User: The target is UPF0125 protein PM0166.

Target sequence: MAQIKIEIAYAYPERYYLKKLTVEEGTMIQTAILQSGILQQFTEIDLRENKVGIFSRPAKLTDQLKDGDRIEIYRPLLADPKEIRRKRAEQQAAQAKKK

Starting minibinder: QNIREAYEEYLKEKKKDPHKAAKSFFRKARKILKKHEKKLSKYMKNVLWMVEDLEKMDISGFSEAQLNVAPKFITEQIIEFLKAQQ

A model of the two together, with the target as the first chain:
Amino acid sequence: MAQIKIEIAYAYPERYYLKKLTVEEGTMIQTAILQSGILQQFTEIDLRENKVGIFSRPAKLTDQLKDGDRIEIYRPLLADPKEIRRKRAEQQAAQAKKK
Amino acid sequence: QNIREAYEEYLKEKKKDPHKAAKSFFRKARKILKKHEKKLSKYMKNVLWMVEDLEKMDISGFSEAQLNVAPKFITEQIIEFLKAQQ
């Protein structure tokens, strides 16, 4: 089975976490995040609350990874009204966009 | 152990219809995880969420190789979870 190299980044308020992984071809973003162990290390991350992206572009947890991709996990929305507004806007955009 | 049987059945059935086999596996994995829902760590709740998403989403565009990744990972996580309960 072919393997690819990816990165997972999580920007914490005063620091930056980056982990390099080798995963199998066809791995979804969601699976790679879970395989990385990052959720055990940062227990505040919740994949229903935190949004993700690839190279600063929004991505779906079900999108498949390509060799060299960097997954970016954004901070959770729970204590930040600005993030709540952003989440609402993303839901509207996703609902209006059907591609 | 039900998850091992589900995974073995998935491996057998995927040779015939990998998308149907994957959907059946996700349903079985969800049922096993829901049975233990009170004991799931936050991490394992995310695993349950992934299973629920995969069960509901359109996977017809996934290749056979792409389909294999999630069932293998889910099986490993559930086995490790059940071992920790002993």
């Amino acid at each position: 089975m072919a393997q690819i190299k990816i990165e997972i980044a999580y920007a914490y308020p005063e620091r930056y976490y980056l982990k390099k992984l080798t995963v199998e071809e066809g791995t979804m973003i969601q699976t790679a995040i879970l395989q990385s162990g990052i959720l055990q290390q940062f227990t505040e991350i919740d994949l229903r609350e935190n949004k993700v992206g690839i190279f600063s572009r929004p991505a779906k947890l079900t999108d498949q990874l390509k060799d060299g991709d960097r997954i970016e996990i954004y901070r959770p929305l729970l204590a930040d009204p600005k993030e709540i507004r952003r989440k609402r806007a993303e839901q509207q955009a996703a609902q209006a966009k059907k591609k | 152990q039900n998850i091992r049987e589900a995974y073995e059945e998935y491996l057998k059935e995927k040779k015939k219809d990998p998308h149907k086999a994957a959907k059946s596996f996700f349903r079985k994995a969800r049922k096993i995880l829901k049975k233990h829902e009170k004991k799931l760590s936050k991490y394992m709740k995310n695993v349950l969420w992934m299973v629920e998403d995969l069960e509901k989403m359109d996977i017809s565009g996934f290749s056979e190789a792409q389909l294999n990744v999630a069932p293998k990972f889910i099986t490993e996580q559930i086995i490790e979870f059940l071992k920790a309960q002993q």

All structures and binding effects here are computed estimates, untested by experiment.

Binder N46 rests against target L39. If N46->Q were made, would predicted binding suffer?

Reply: No, it would actually improve. Q46 still meets target L39 and adds a hydrogen bond to the backbone of target L47, probably because the longer amide reaches farther. This becomes the working design.

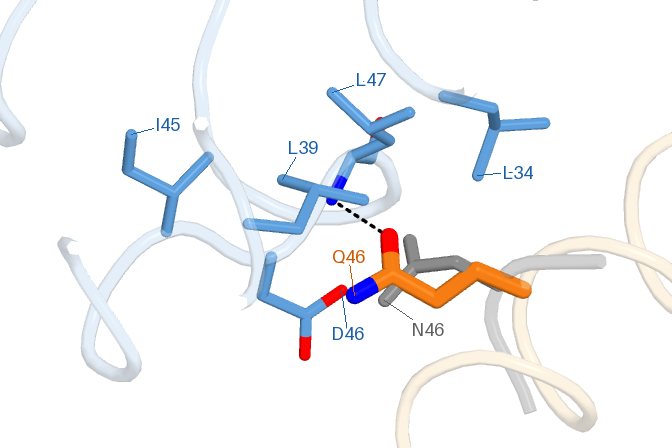
N46->Q near target L39 and L47, with the old side chain gray, the new one orange and target residues blue. The close-ups each come from a single predicted structure, whose polar contacts are dashed; only those that persist from model to model count as bonds in the text.

User: Binder Y43 touches target L34 and Q40, and binder V69 touches target G26 and T27. I'm curious whether Y43->R + V69->I leaves the target bound more firmly in the model.

Reply: No, less firmly. R43 keeps a hydrogen bond to the backbone of target L34 but stops packing against that leucine, and I69 loses target G26. Binder K72's salt bridge to target E24 also goes. Either change could be responsible.

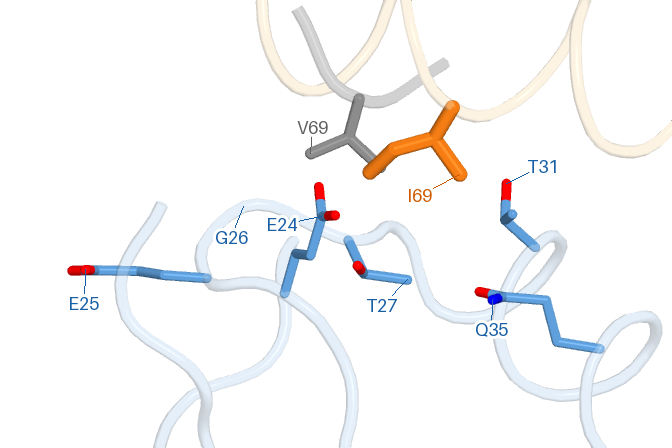
V69->I near target E24, G26 and T27.

User: Binder K42 hydrogen-bonds to the backbone of target T43, and binder W49 lies against target D46 and R48. Does K42->Y + W49->Y + V69->N improve predicted recognition?

Reply: Yes, it improves, and all three are kept. Y42 adds a hydrogen bond to the backbone of target I45, Y49 retains target R48, and N69 hydrogen-bonds to target E24. Binder Q46 also gains a bond to target D46. The added polar contacts may explain the result, though no single change can be credited.

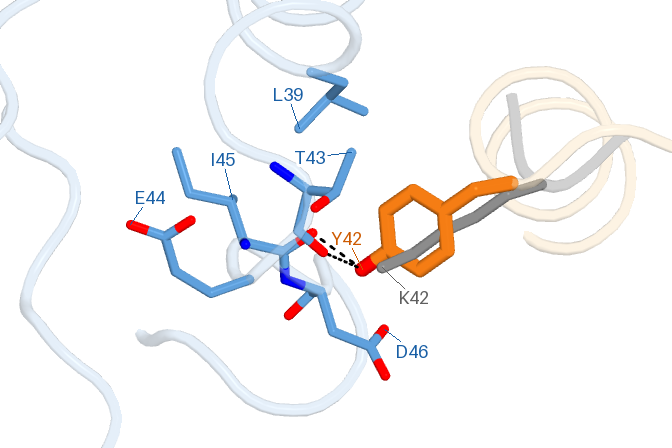
K42->Y near target T43 and I45.

User: Binder Q1, at the chain's start, and E80, in helix 4, have no lasting target contacts. Is predicted binding better with Q1->S + E80->K?

Reply: Yes, better, so both join the working design. Neither new residue engages the target, and the contacts don't explain the gain.

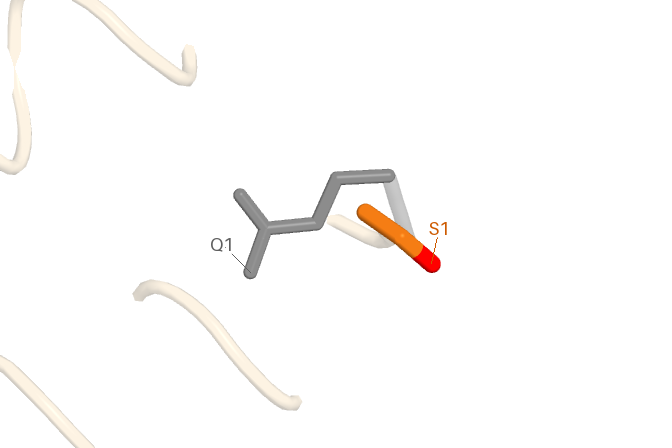
Q1->S, with no target residue close enough to draw.

User: Binder Y49 meets target R48, binder F62 meets target T62, and binder N69 now hydrogen-bonds to target T27. Would modelled binding suffer with Y49->R + F62->A + N69->V?

Reply: Yes, badly, with no reliable complex predicted. Possible causes are repulsion from target R48, the missing ring at binder position 62, and the lost amide at 69.

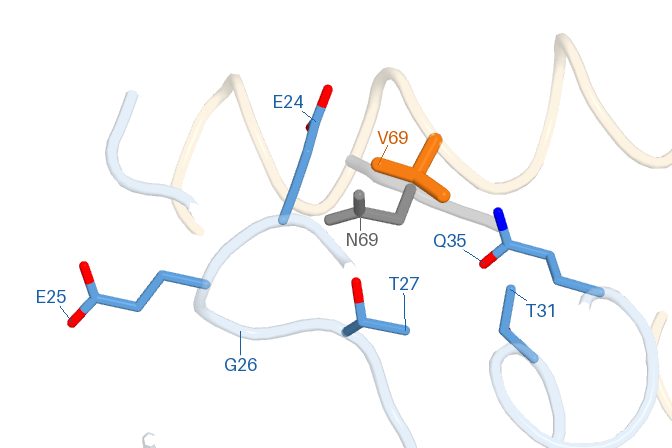
N69->V near target E24 and T27.

User: Binder Q46 bonds to target D46 and L47, while binder Q66 touches target Q64 and bonds to the backbone of target T62. Does Q46->K + Q66->D give a firmer predicted hold?

Reply: No, a far weaker one, and the binder's placement becomes uncertain. Glutamine can both donate and accept hydrogen bonds, which neither charged replacement normally does, so that versatility may matter.

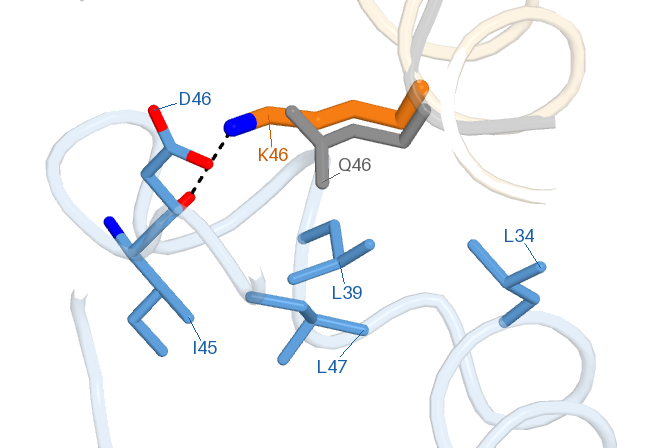
Q46->K near target L39, D46 and L47.

User: Binder Y42 bonds to the backbone of target T43 and I45, and binder Q66 to that of target T62. Does Y42->K + Q66->L improve computed recognition?

Reply: No, it worsens greatly. K42 only grazes target T43, and L66 hardly reaches target G26. Losing backbone hydrogen bonds at both sites is a plausible cause.

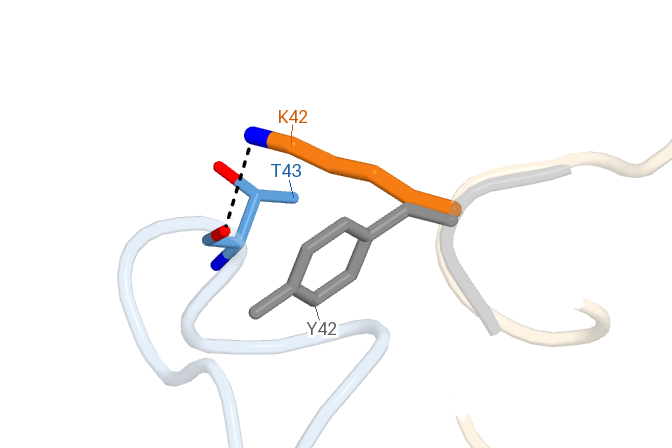
Y42->K near target T43, with the old binder laid onto the new pose.

User: In helix 4, binder A70 brushes target M28 and T31, and binder F73 covers target T31, L34 and Q35. Is binding expected to be better with A70->R + F73->M?

Reply: No, much worse, and no dependable arrangement emerges. Arginine may crowd a small space, or methionine may cover the target helix poorly.

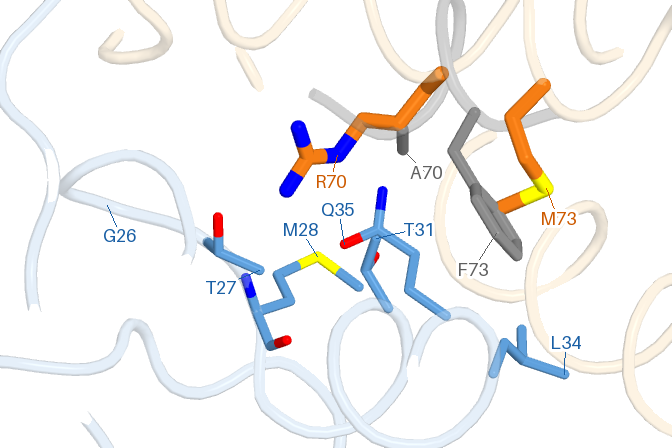
A70->R + F73->M near target M28, T31, L34 and Q35.

User: Binder Y42 bonds to target T43 and I45, Q46 to target D46 and L47, and N69 to target T27. Would predicted binding suffer with Y42->K + Q46->K + N69->D?

Reply: Yes, severely. K42 and D69 merely touch target T43 and T31, respectively, while K46 bonds to the backbone of target I45. The charged groups apparently fail to replace the neutral hydrogen-bond network.

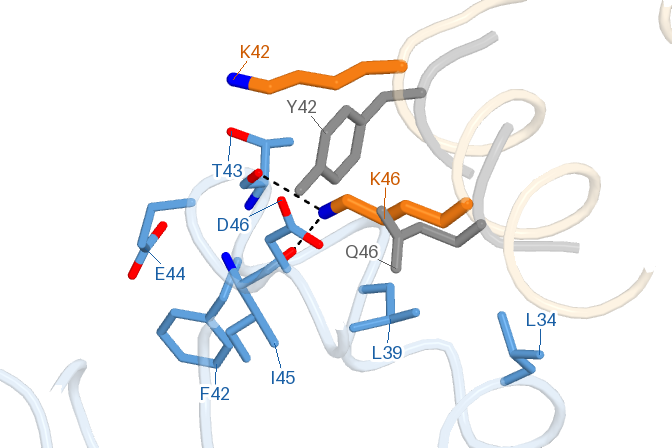
Y42->K + Q46->K near target L39, T43, I45 and D46.

User: Binder Y42 engages target T43 and I45, and binder loop residue F62 leans on target T62. I wonder whether Y42->Q + F62->G tightens modelled binding.

Reply: No, it loosens considerably. Q42 only skims its target loop, G62 makes no steady contact, and binder Y43 loses its bond to target L34. Removing the rings may unsettle the wider interface.

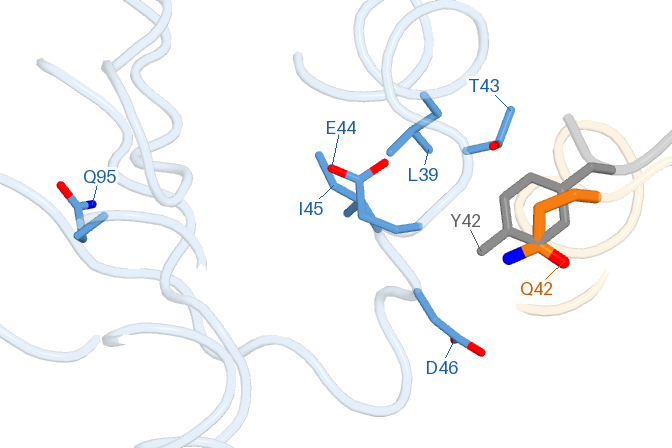
Y42->Q near target T43, I45 and D46.

User: Binder Q66 contacts target T62 and Q64. Does Q66->T improve predicted recognition?

Reply: No, it worsens. T66 touches target M28 and bonds to target Q64 and the G26 backbone. However, the bond to target T62 disappears, as do binder F62's contact there and binder Q46's bond to target D46. Those losses may outweigh the gains in this setting.

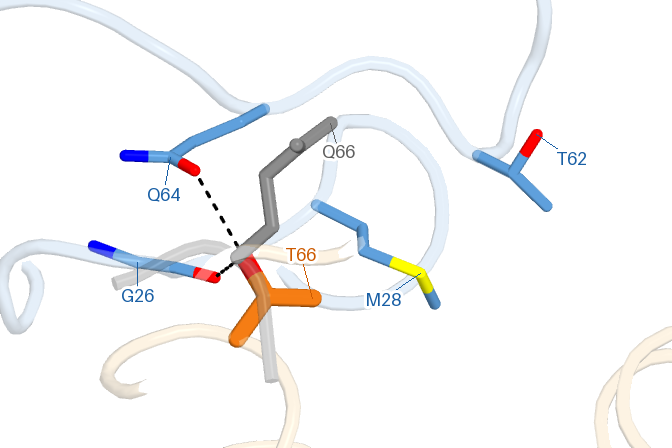
Q66->T near target G26, M28, T62 and Q64.

User: Binder M50 sits against target Q30 and L34, and binder F62 against target T62. Is computed binding better with M50->W + F62->W?

Reply: No, worse. Both tryptophans reach target M28, but binder L54 loses it, and binder N69 loses its bond to target T27. The bulky rings may displace useful neighbors.

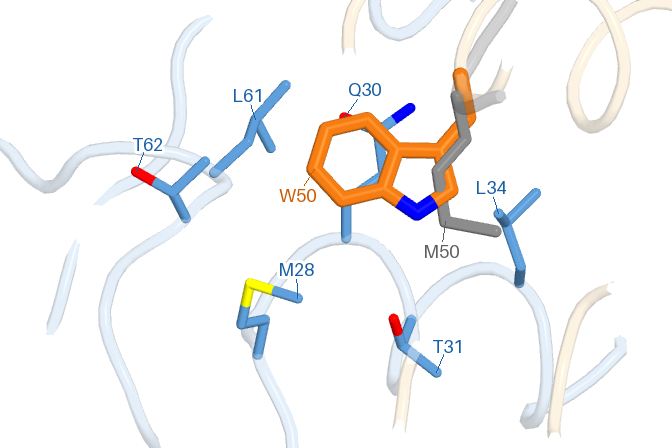
M50->W near target M28, Q30, L34 and T62.

User: Binder M50 touches target Q30 and L34, while binder A65 grazes target G26 and Q64. Would M50->Q + A65->S harm predicted binding?

Reply: Yes, greatly. Q50 keeps those contacts and adds a hydrogen bond to target T31, S65 stays marginal, and binder Q46 loses its bond to target D46. Burying a polar amide beside target L34 may cost more than the new bond repays.

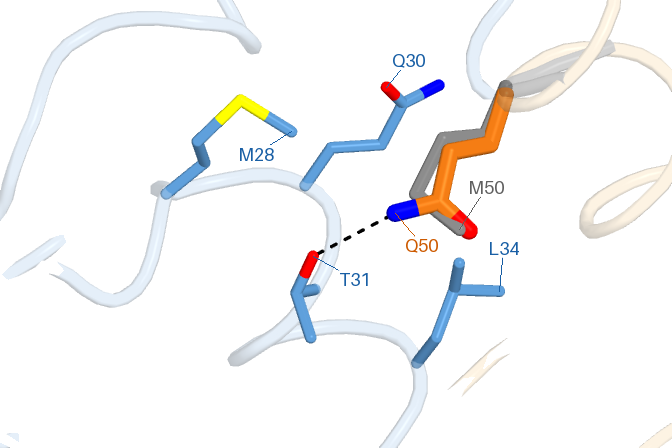
M50->Q near target Q30, T31 and L34, with the old binder laid onto the new pose.

User: Binder A65 is peripheral, and binder F73 spans target T31, L34 and Q35. Is the target held more firmly in the model with A65->L + F73->L?

Reply: No, about as firmly, so the working design stands. L65 remains marginal, and L73 keeps target T31 and L34 without Q35. That suggests an aromatic ring is not essential there.

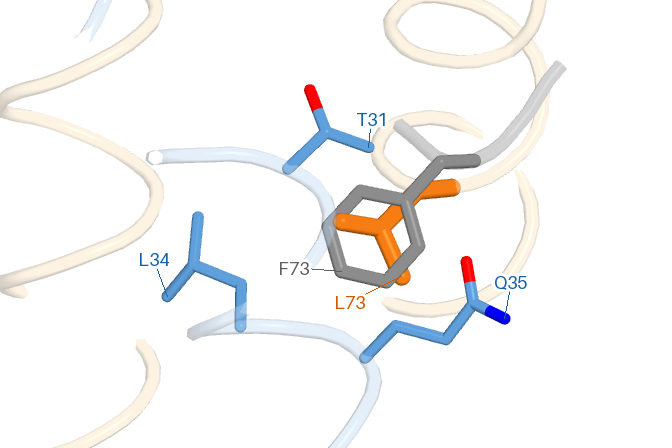
F73->L near target T31, L34 and Q35.

User: In helix 3, binder Y43 contacts target L34 and Q40, Q46 bonds to target D46 and L47, and L54 touches target M28. Does Y43->R + Q46->I + L54->F improve expected recognition?

Reply: No, it worsens sharply, leaving no trustworthy pose. Isoleucine cannot make glutamine's side-chain hydrogen bonds, though the other changes could also contribute.

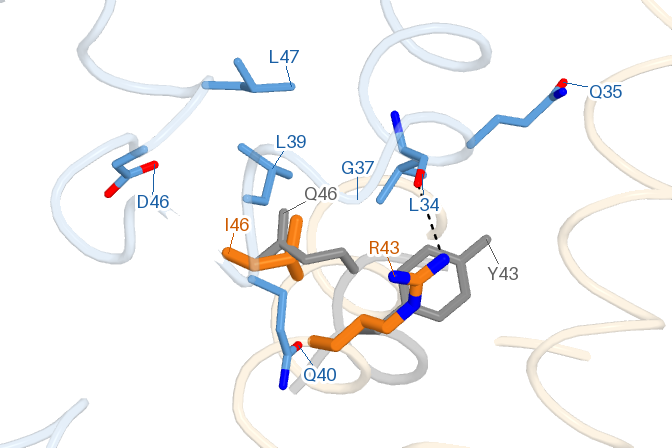
Y43->R + Q46->I near target L34, Q40, D46 and L47.

User: Binder Y49 lies along target R48, and binder L54 against target M28. Is predicted binding better with Y49->E + L54->M?

Reply: No, far worse, without a credible complex. Glutamate could pair with arginine, but binder E52 and D53 already offer negative charge nearby. A ring may serve better, although L54->M clouds that inference.

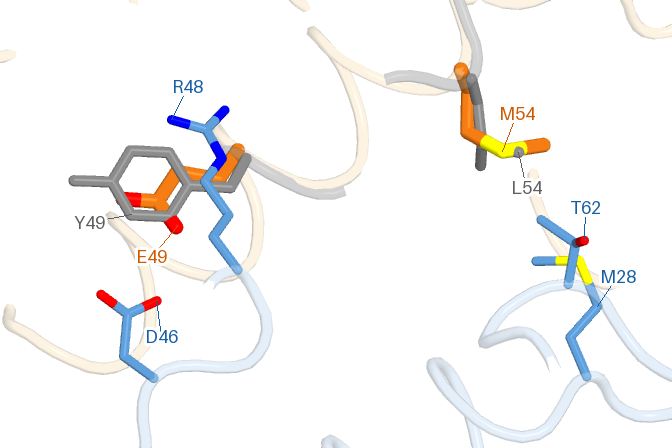
Y49->E + L54->M near target M28 and R48.

User: Binder F62 meets target T62, and binder F73 meets target T31, L34 and Q35. Would modelled binding suffer with F62->M + F73->H?

Reply: Yes, heavily, and the docking is unresolved. Histidine may be too polar beside target L34, or the binder loop may need phenylalanine's shape.

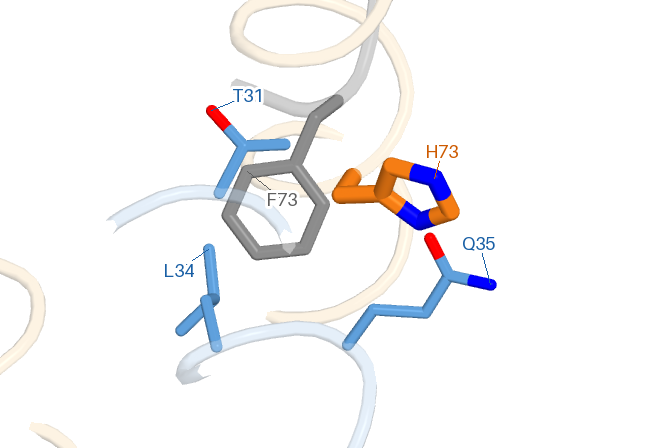
F73->H near target T31, L34 and Q35.

User: Binder Y42 bonds to target T43 and I45, M50 touches target Q30 and L34, and D53 forms a salt bridge with target R48. Does Y42->F + M50->L + D53->L give a firmer predicted grip?

Reply: No, a much weaker one, with no convincing placement. Tyrosine's hydroxyl and aspartate's charge both vanish, and either loss, or leucine's branched shape at binder position 50, could matter.

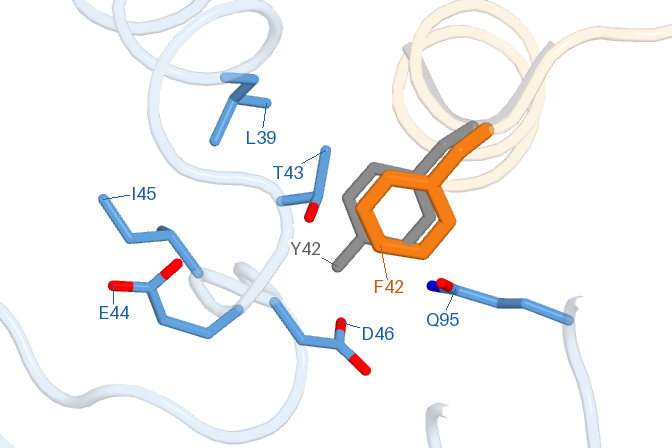
Y42->F near target T43 and I45, with the variant laid onto the earlier design's pose.

User: Binder loop residue M57 touches target T62, and binder Q66 contacts target T62 and Q64. Does M57->E + Q66->T improve predicted recognition?

Reply: Yes, it improves, and both are kept. E57 retains target T62 and forms a salt bridge with target K60, while T66 again engages target G26, M28 and Q64. Since Q66->T alone fared worse, M57->E makes the difference, probably through that charge pair. Whether threonine helps alongside it is unknown.

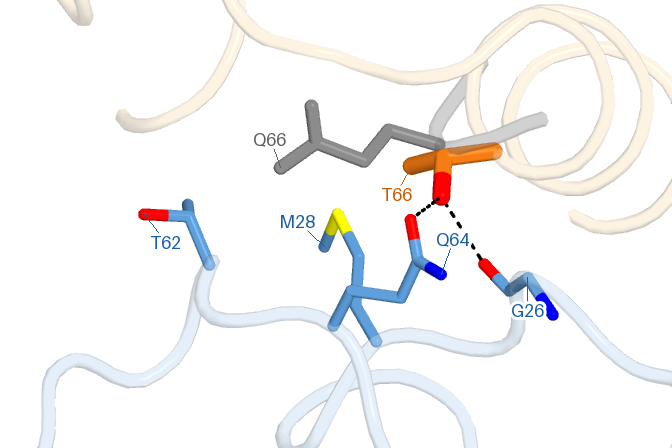
Q66->T near target G26, M28, T62 and Q64.

User: Which design is best overall, and what does this target want?

Reply: The best carries Q1->S + K42->Y + N46->Q + W49->Y + M57->E + Q66->T + V69->N + E80->K. Its predicted binding is far better than the start's, with a confidently modelled interface.

Final sequence: SNIREAYEEYLKEKKKDPHKAAKSFFRKARKILKKHEKKLSYYMKQVLYMVEDLEKEDISGFSEATLNNAPKFITEQIIKFLKAQQ

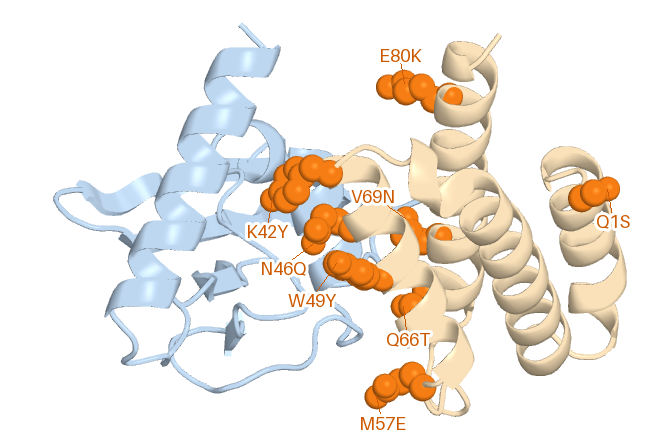
The final complex, with the target pale blue, the binder pale orange and the changed side chains as orange spheres.

The predictions favor a nonpolar center, with binder Y43, V47, M50, L54, F62 and F73 covering target M28 and L34. Leucine appears tolerable at binder position 73, at least alongside L65.

Around that center, they favor neutral hydrogen-bonding side chains: binder Y42 and Q46 for the backbone of target I45 and L47, and binder N69 for target E24. Binder T66 reaches target G26 and Q64, but is favored only together with E57. Charges do well with a specific partner: binder E52 and D53 flank target R48, which binder Y49 also lies against, binder E57 pairs with target K60, and binder K72 with target E24.

The predictions discourage polar or oversized residues in the center, charges at binder positions 42, 46 and 49, and replacing binder Y42, Y43 or F62. Most of that evidence comes from combined changes, so each individual preference remains an inference.